# A nanobody against an acyl-CoA thioesterase

The starting design is a nanobody whose three binding loops, the CDRs, rest against strands and a helix of an acyl-CoA thioesterase from Alphaproteobacteria. All structures and effects on binding are a prediction model's presumably reasonable guesses, not measurements.

Target: MEKHPQARAPDHVFGLTVSFGDCDPAGIVFYPNFYRWFDACFHDFLSARAEGHAALCTRLGAIGIGLIDSGAAFRNPLRPGDRLTLELRLDRWSSRSLRLAYHGHCDGRLIVEGHELRGIFVEGADGIRAGPMGPLQAILCA

Starting design: QVQLVESGGGLVQVGGSLRLSCVVSGSIARTFPVGWYRQAPGKRREMVADILSVRNIEYAGSVKGRFTISRDNAKKTSYLQMNNVKPEDTGVYYCRLSLSRSYWGQGTQVTVSS

Here is the predicted structure of the unmutated complex.
């Protein structure tokens, strides 16, 4: 019998109702909208846990807490009126990046598994570069 | 295991106010979607108010301007402030927690009397 590790509680949960306008002609969500929703979930988290993206960037001396990479696996379709719940986990902190993991459900069905890799982008002498993650980690994990 | 317990229901006069509470227990995120639904005798359960995210709060048209949903993240508690209540607000009020699945409380009765 396989033993399952105990799932860690998500750091944030973000909800939305799928609109007709989120869907393609087949009547299911057009896949790029999941990436818009990952981004929205992260921004919602920054507002819930801290002062929000803009104020955090000012505090950190940053242009943005932006994307380095993103991807997803699409498990089941969503249709107009469906309620999507995205669970966000701060998966891995590195010296200059943060990996975010997303799991989306609708009525107990797994819809999407996604990730984002983000950096703190600062203006340097030779252009924009990734800054250290320590200050953001201290704020979000307090 | 996640559990929801509503409280604060009771008898209230037309035009009066009442505050419902929903305490969430168990291992959950600090912030989460939470909503209030109600069911009158012989009717279907309907959405009253729903916090989907920090910036997305929905209300049924029949309660807009009279009811306010809020939450206290530290106490894992949602509130429904009911002002200027009407006879049609009578029913059992349930809180709903939307995680990977929905969780429901057992409900609290609100009765509006003239």
């Amino acid at each position: 019998m396989e033993k399952h590790p105990q799932a860690r509680a998500p750091d944030h949960v973000f909800g939305l109702t799928v609109s007709f306008g989120d869907c393609d002609p087949a009547g299911i969500v057009f896949y790029p909208n999941f990436y818009r929703w990952f981004d929205a979930c992260f921004h919602d988290f920054l507002s819930a846990r801290a002062e929000g993206h803009a104020a955090l960037c000012t505090r950190l001396g940053a242009i943005g807490i932006g994307l380095i990479d993103s991807g997803a696996a699409f498990r089941n379709p969503l249709r107009p009126g469906d309620r999507l719940t995205l669970e966000l986990r701060l998966d891995r902190w590195s010296s200059r990046s943060l990996r975010l993991a997303y799991h989306g459900h609708c009525d107990g069905r797994l819809i999407v598994e996604g990730h984002e890799l983000r950096g703190i982008f600062v203006e340097g002498a030779d252009g924009i570069r990734a800054g250290p993650m320590g200050p953001l980690q201290a704020i979000l994990c307090a | 295991q996640v559990q929801l317990v509503e409280s604060g229901g009771g008898l209230v006069q037309v035009g009066g106010s009442l505050r419902l509470s929903c305490v969430v227990s168990g291992s959950i995120a600090r912030t989460f979607p939470v909503g209030w639904y109600r069911q009158a005798p012989g009717k279907r359960r309907e959405m009253v108010a729903d916090i989907l995210s920090v910036r997305n709060i929905e209300y049924a048209g029949s309660v807009k301007g009279r009811f306010t949903i809020s939450r206290d993240n530290a106490k894992k508690t949602s509130y429904l402030q009911m002002n200027n209540v009407k006879p049609e607000d009578t029913g059992v009020y349930y809180c709903r927690l939307s995680l990977s699945r929905s969780y429901w409380g057992q409900g609290t009765q609100v009765t509006v009397s003239s």

Numbering is sequential along each chain, without an antibody scheme. The binder's Thr31 (CDR1) and Leu52 (CDR2) form backbone-to-backbone hydrogen bonds with target strand residues Val13 and Gly15. Also in CDR2, Val54 leans on the target's helix, and Asp50 forms a salt bridge with target Arg83. CDR3 reaches target Val13 and His105.

## Trial 1: Pro33Phe

The binder receives phenylalanine in place of Pro33, a CDR1 residue touching target Val13. This is predicted to boost binding and becomes the running best. The ring meets target His12, while binder Arg30 gains a salt bridge and Thr31 gains hydrogen bonds to target Asp11, suggesting a better-seated loop.

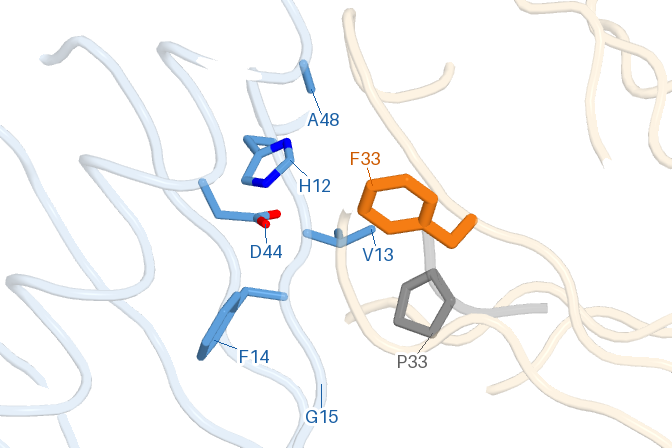
Pro33Phe near target His12 and Val13, with the old side chain gray, the new one orange and target residues blue. Only one of the repeated predictions is pictured each time, with dashes for its possible hydrogen bonds; the description keeps to bonds found in a majority of the models.

## Trial 2: Val54Met, Ser98Ala

Methionine stands in place of Val54, against target Asp44, Ser47 and Ala48, and alanine in place of CDR3's Ser98, which hydrogen-bonds to target Thr85. The pair is predicted to be advantageous and is carried forward. Met54 keeps the same partners, while Ala98 loses the hydrogen bond. Flexible methionine may fit the helix better, though neither substitution is tested alone.

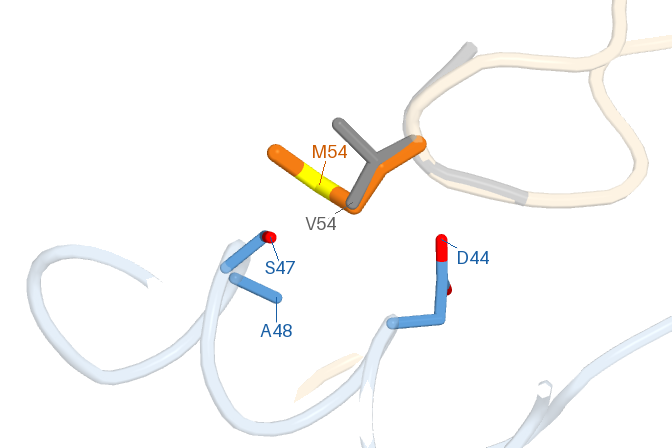
Val54Met beside target Asp44, Ser47 and Ala48.

## Trial 3: Thr31Lys

Lysine goes in place of Thr31, which hydrogen-bonds to target Asp11, His12 and Val13. The variant is expected to be a much weaker binder than the running best. Lys31 engages only target Ala48, and its neighbors release target Pro10 and Asp11. The long side chain probably displaces CDR1.

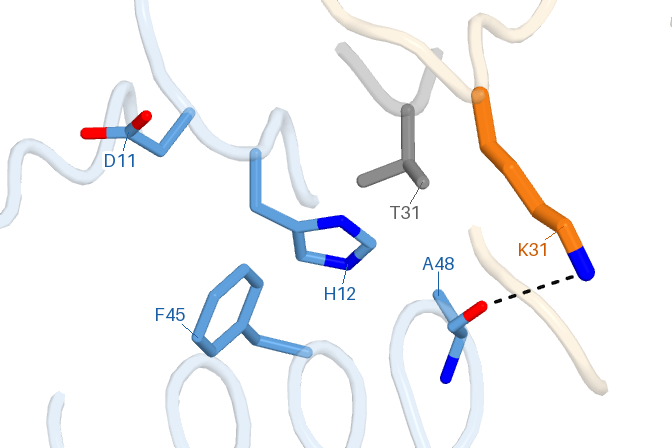
Thr31Lys among target Asp11, His12 and Ala48.

## Trial 4: Leu52Ser, Met54Arg, Ser100His

This trial puts serine in place of Leu52, arginine in place of Met54 and histidine in place of Ser100. On the target, Leu52 touches Gly15, Leu16 and Arg83, Met54 the helix, and Ser100 Glu87 and His105. The combination is predicted to destabilize the complex severely. No reliable pose emerges, so lost nonpolar packing is only a possible cause.

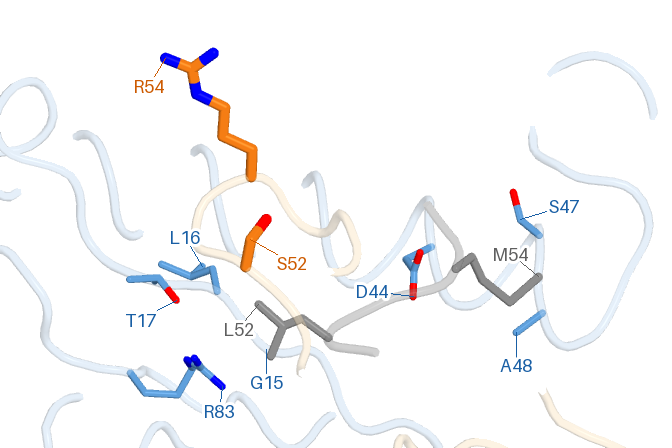
Leu52Ser and Met54Arg overlaid on the earlier pose, near target Gly15 and Asp44.

## Trial 5: Leu52Gln, Ser100Arg

Glutamine comes in place of Leu52, on the target strand, and arginine in place of Ser100, against target His105. Together they are predicted to diminish binding sharply. Gln52 hydrogen-bonds to target Thr17, but binder Glu58 loses its links to target Thr17 and Arg83. Arg100 also approaches target Arg89, possibly adding repulsion.

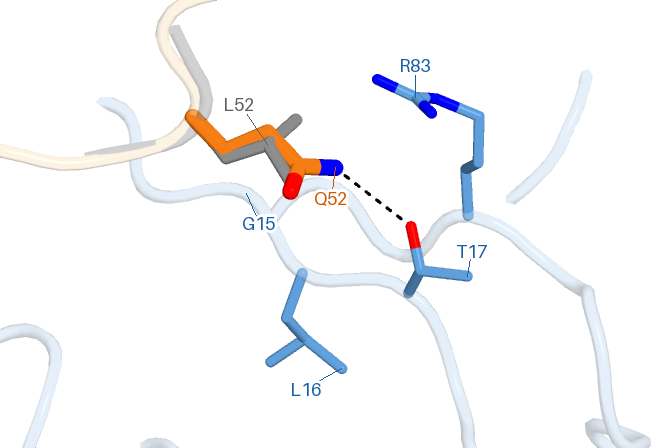
Leu52Gln beside target Gly15, Thr17 and Arg83.

## Trial 6: Thr31Ser, Phe33Val, Leu99Gly

The binder takes serine in place of Thr31, valine in place of Phe33 and glycine in place of Leu99. The old residues touch the target between Asp11 and Val13, with Thr31 also reaching target Ala48. Predicted to stabilize the complex, the set becomes the running best.

Ser31 retains hydrogen bonds to target His12 and Val13, Val33 lies against target Val13 and Phe14, and Gly99 makes little contact. The bonds to target Asp11 disappear. Smaller side chains may settle more easily against the strand, but their contributions cannot be separated.

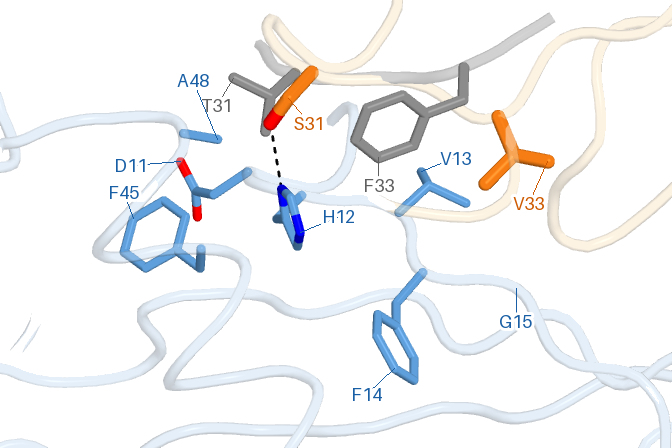
Thr31Ser and Phe33Val along target His12, Val13 and Phe14.

## Trial 7: Ser27Val, Ser31Ala, Ser53Arg

Three serines change: valine in place of Ser27, which grazes target Ala9; alanine in place of Ser31, bonded to target His12 and Val13; and arginine in place of Ser53, against target Phe14. This is predicted to be very damaging. The pose is uncertain, though a missing hydroxyl at 31 or crowding at 53 could contribute.

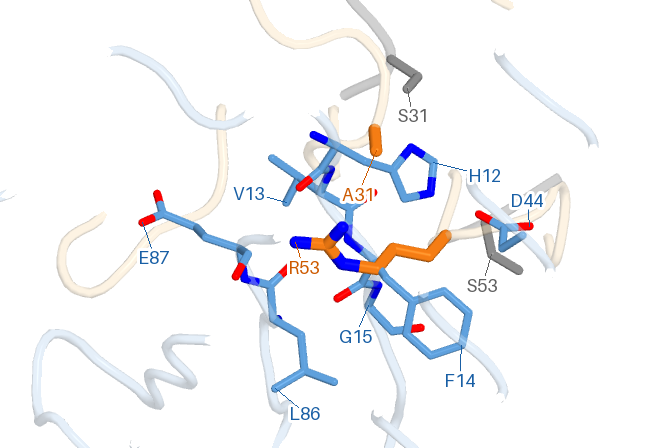
Ser53Arg and Ser31Ala overlaid on the earlier pose, near target His12 and Phe14.

## Trial 8: Met54Asn, Arg96Ile, Ala98Leu

Asparagine appears in place of helix-facing Met54, isoleucine in place of Arg96, near target Arg83, and leucine in place of Ala98, which skims target Val13 and Thr85. A much weaker binder is expected. Asn54 gains hydrogen bonds to target Asp44, and a like-charge pairing disappears, but lost packing against target Ser47 and Ala48 may outweigh both.

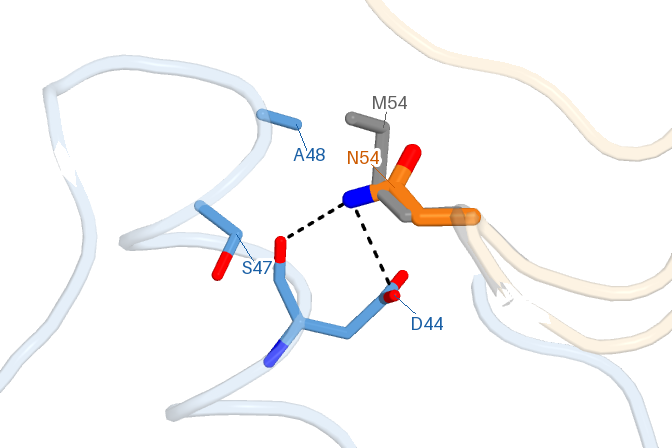
Met54Asn beside target Asp44, Ser47 and Ala48.

## Trial 9: Ser31Asp

The sole substitution is aspartate in place of Ser31, a hydrogen-bond partner of target His12. It is predicted to diminish binding greatly. Asp31 keeps the backbone bond to target Val13 but no longer hydrogen-bonds to the histidine. Confining a carboxylate without a partner is probably costly.

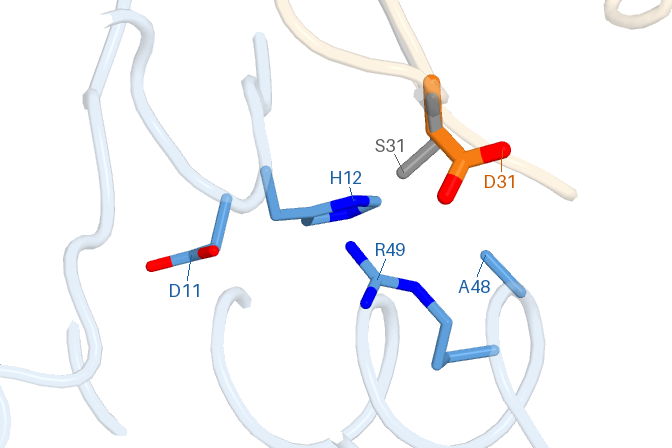
Ser31Asp among target Asp11, His12 and Ala48.

## Trial 10: Ser27Gly, Ala29Thr, Ser53Asp

Here glycine sits in place of Ser27, near target Ala9; threonine in place of Ala29, against target Pro10 and His12; and aspartate in place of Ser53, against target Phe14. The prediction is a strongly destabilized complex. Without a dependable pose, contacts cannot explain why.

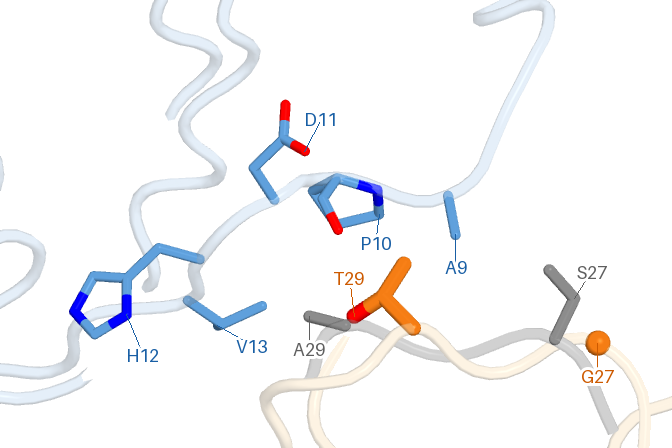
Ala29Thr and Ser27Gly overlaid on the earlier pose, near target Ala9 and Pro10.

## Trial 11: Asp50Glu

Glutamate in place of Asp50 lengthens the side chain paired with target Arg83. The substitution is predicted to be tolerated, with no clear gain, and the running best keeps aspartate. The salt bridge persists, suggesting that either length can reach.

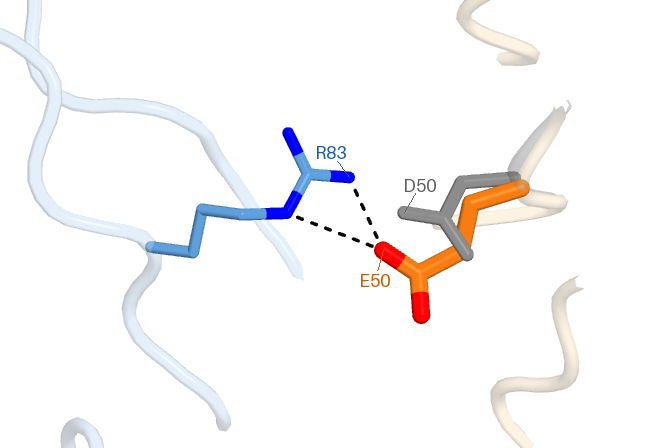
Asp50Glu beside target Arg83.

## Trial 12: Ala29Gly, Ser53Thr

The variant has glycine in place of Ala29, which touches target Pro10 and His12, and threonine in place of Ser53, beside target Phe14. These are predicted to be highly damaging. Thr53 keeps its contact, but Gly29 only brushes the target, and binder Ser31 loses its backbone bond to target Val13. Alanine's methyl group may help position CDR1.

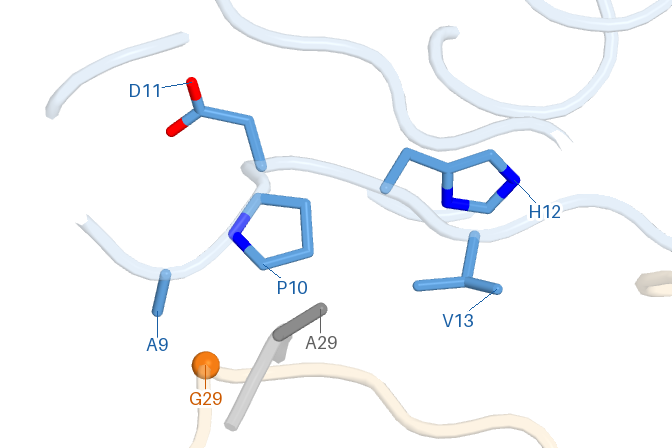
Ala29Gly near target Ala9, Pro10 and His12.

## Trial 13: Val33Leu, Met54Val

Leucine enters in place of Val33, against target Val13 and Phe14, and valine in place of Met54, on the target helix. The result is expected to be a weaker binder. Leu33 keeps both partners, but Val54 misses target Ser47, and binder Ser31 and Glu58 lose their hydrogen bonds to the strand. Altered bulk may shift the loops.

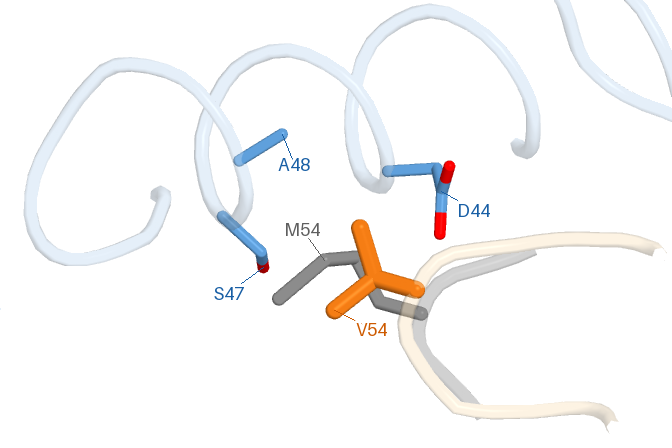
Met54Val beside target Asp44, Ser47 and Ala48.

## Trial 14: Ser31Leu, Asp50Leu, Gly99Val

Leucine stands in place of both Ser31 and Asp50, partners of target His12 and Arg83, and valine in place of Gly99, which skims target Thr85, Glu87 and His105. The set is predicted to destabilize the complex greatly. No convincing pose results, perhaps because two polar contacts become impossible.

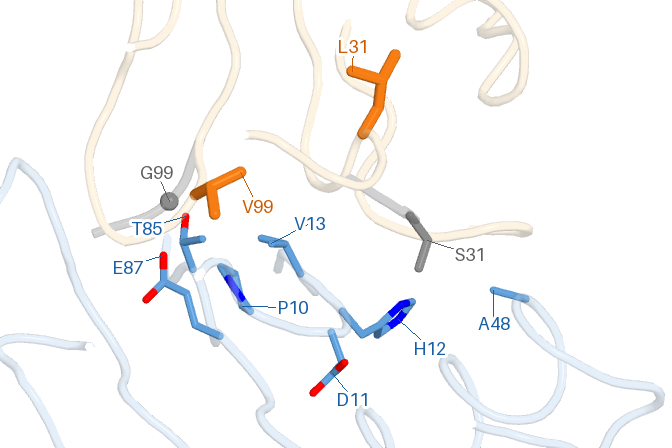
Ser31Leu and Gly99Val overlaid on the earlier pose, near target His12 and Thr85.

## Trial 15: Leu52Asn, Ser53Arg

CDR2 receives asparagine in place of Leu52 and arginine in place of Ser53, which together cover target Phe14 through Leu16. Binding is predicted to diminish steeply. The binder's placement is unresolved; lost nonpolar surface or added bulk could disturb the strand pairing.

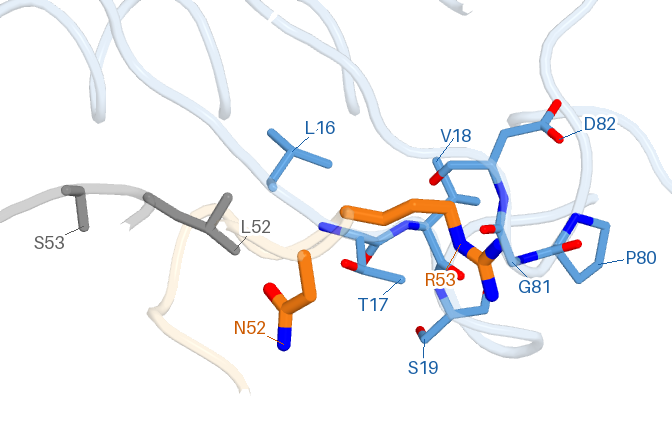
Leu52Asn and Ser53Arg overlaid on the earlier pose, near target Leu16 and Thr17.

## Trial 16: Arg30Tyr, Leu52Gly

Tyrosine goes in place of Arg30, which contacts target Arg49 and Ala142, and glycine in place of Leu52, against target Gly15 and Leu16. This variant is expected to be a far weaker binder. It has no trustworthy pose, though losing leucine's packing is a plausible factor.

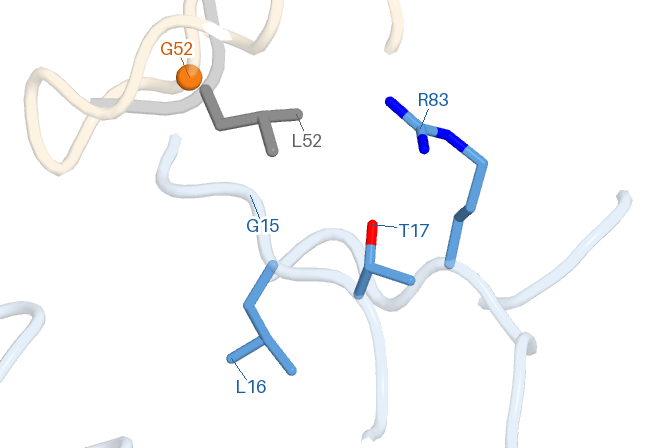
Leu52Gly overlaid on the earlier pose, near target Gly15 and Leu16.

## What the target wants from a binder

The overall best comes from trial 6 and is expected to be a much stronger binder than the start. It carries Ser31, Val33, Met54, Ala98 and Gly99.

Final design: QVQLVESGGGLVQVGGSLRLSCVVSGSIARSFVVGWYRQAPGKRREMVADILSMRNIEYAGSVKGRFTISRDNAKKTSYLQMNNVKPEDTGVYYCRLAGSRSYWGQGTQVTVSS

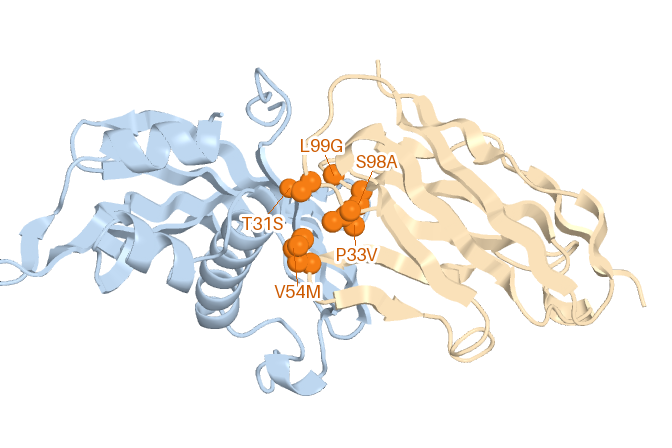
The final complex, with the target pale blue, the binder pale orange and side chains differing from the start as orange spheres.

The predictions favor backbone pairing from binder positions 31 and 52 to target Val13 and Gly15. Position 31 suits a small hydroxyl side chain that reaches target His12. Nonpolar packing surrounds these bonds: alanine at 29, valine at 33, leucine at 52 and methionine at 54. Either acid at 50 pairs with target Arg83, supported by binder Glu58, while positions 98 and 99 can stay small.

The predictions most directly disfavor lysine or aspartate at 31. They also discourage polar residues at 52 or 54 and replacement of Ala29 or Ser53, although that evidence comes only from combined substitutions. Extra hydrogen bonds appear to offer little when existing packing or polar contacts are given up for them.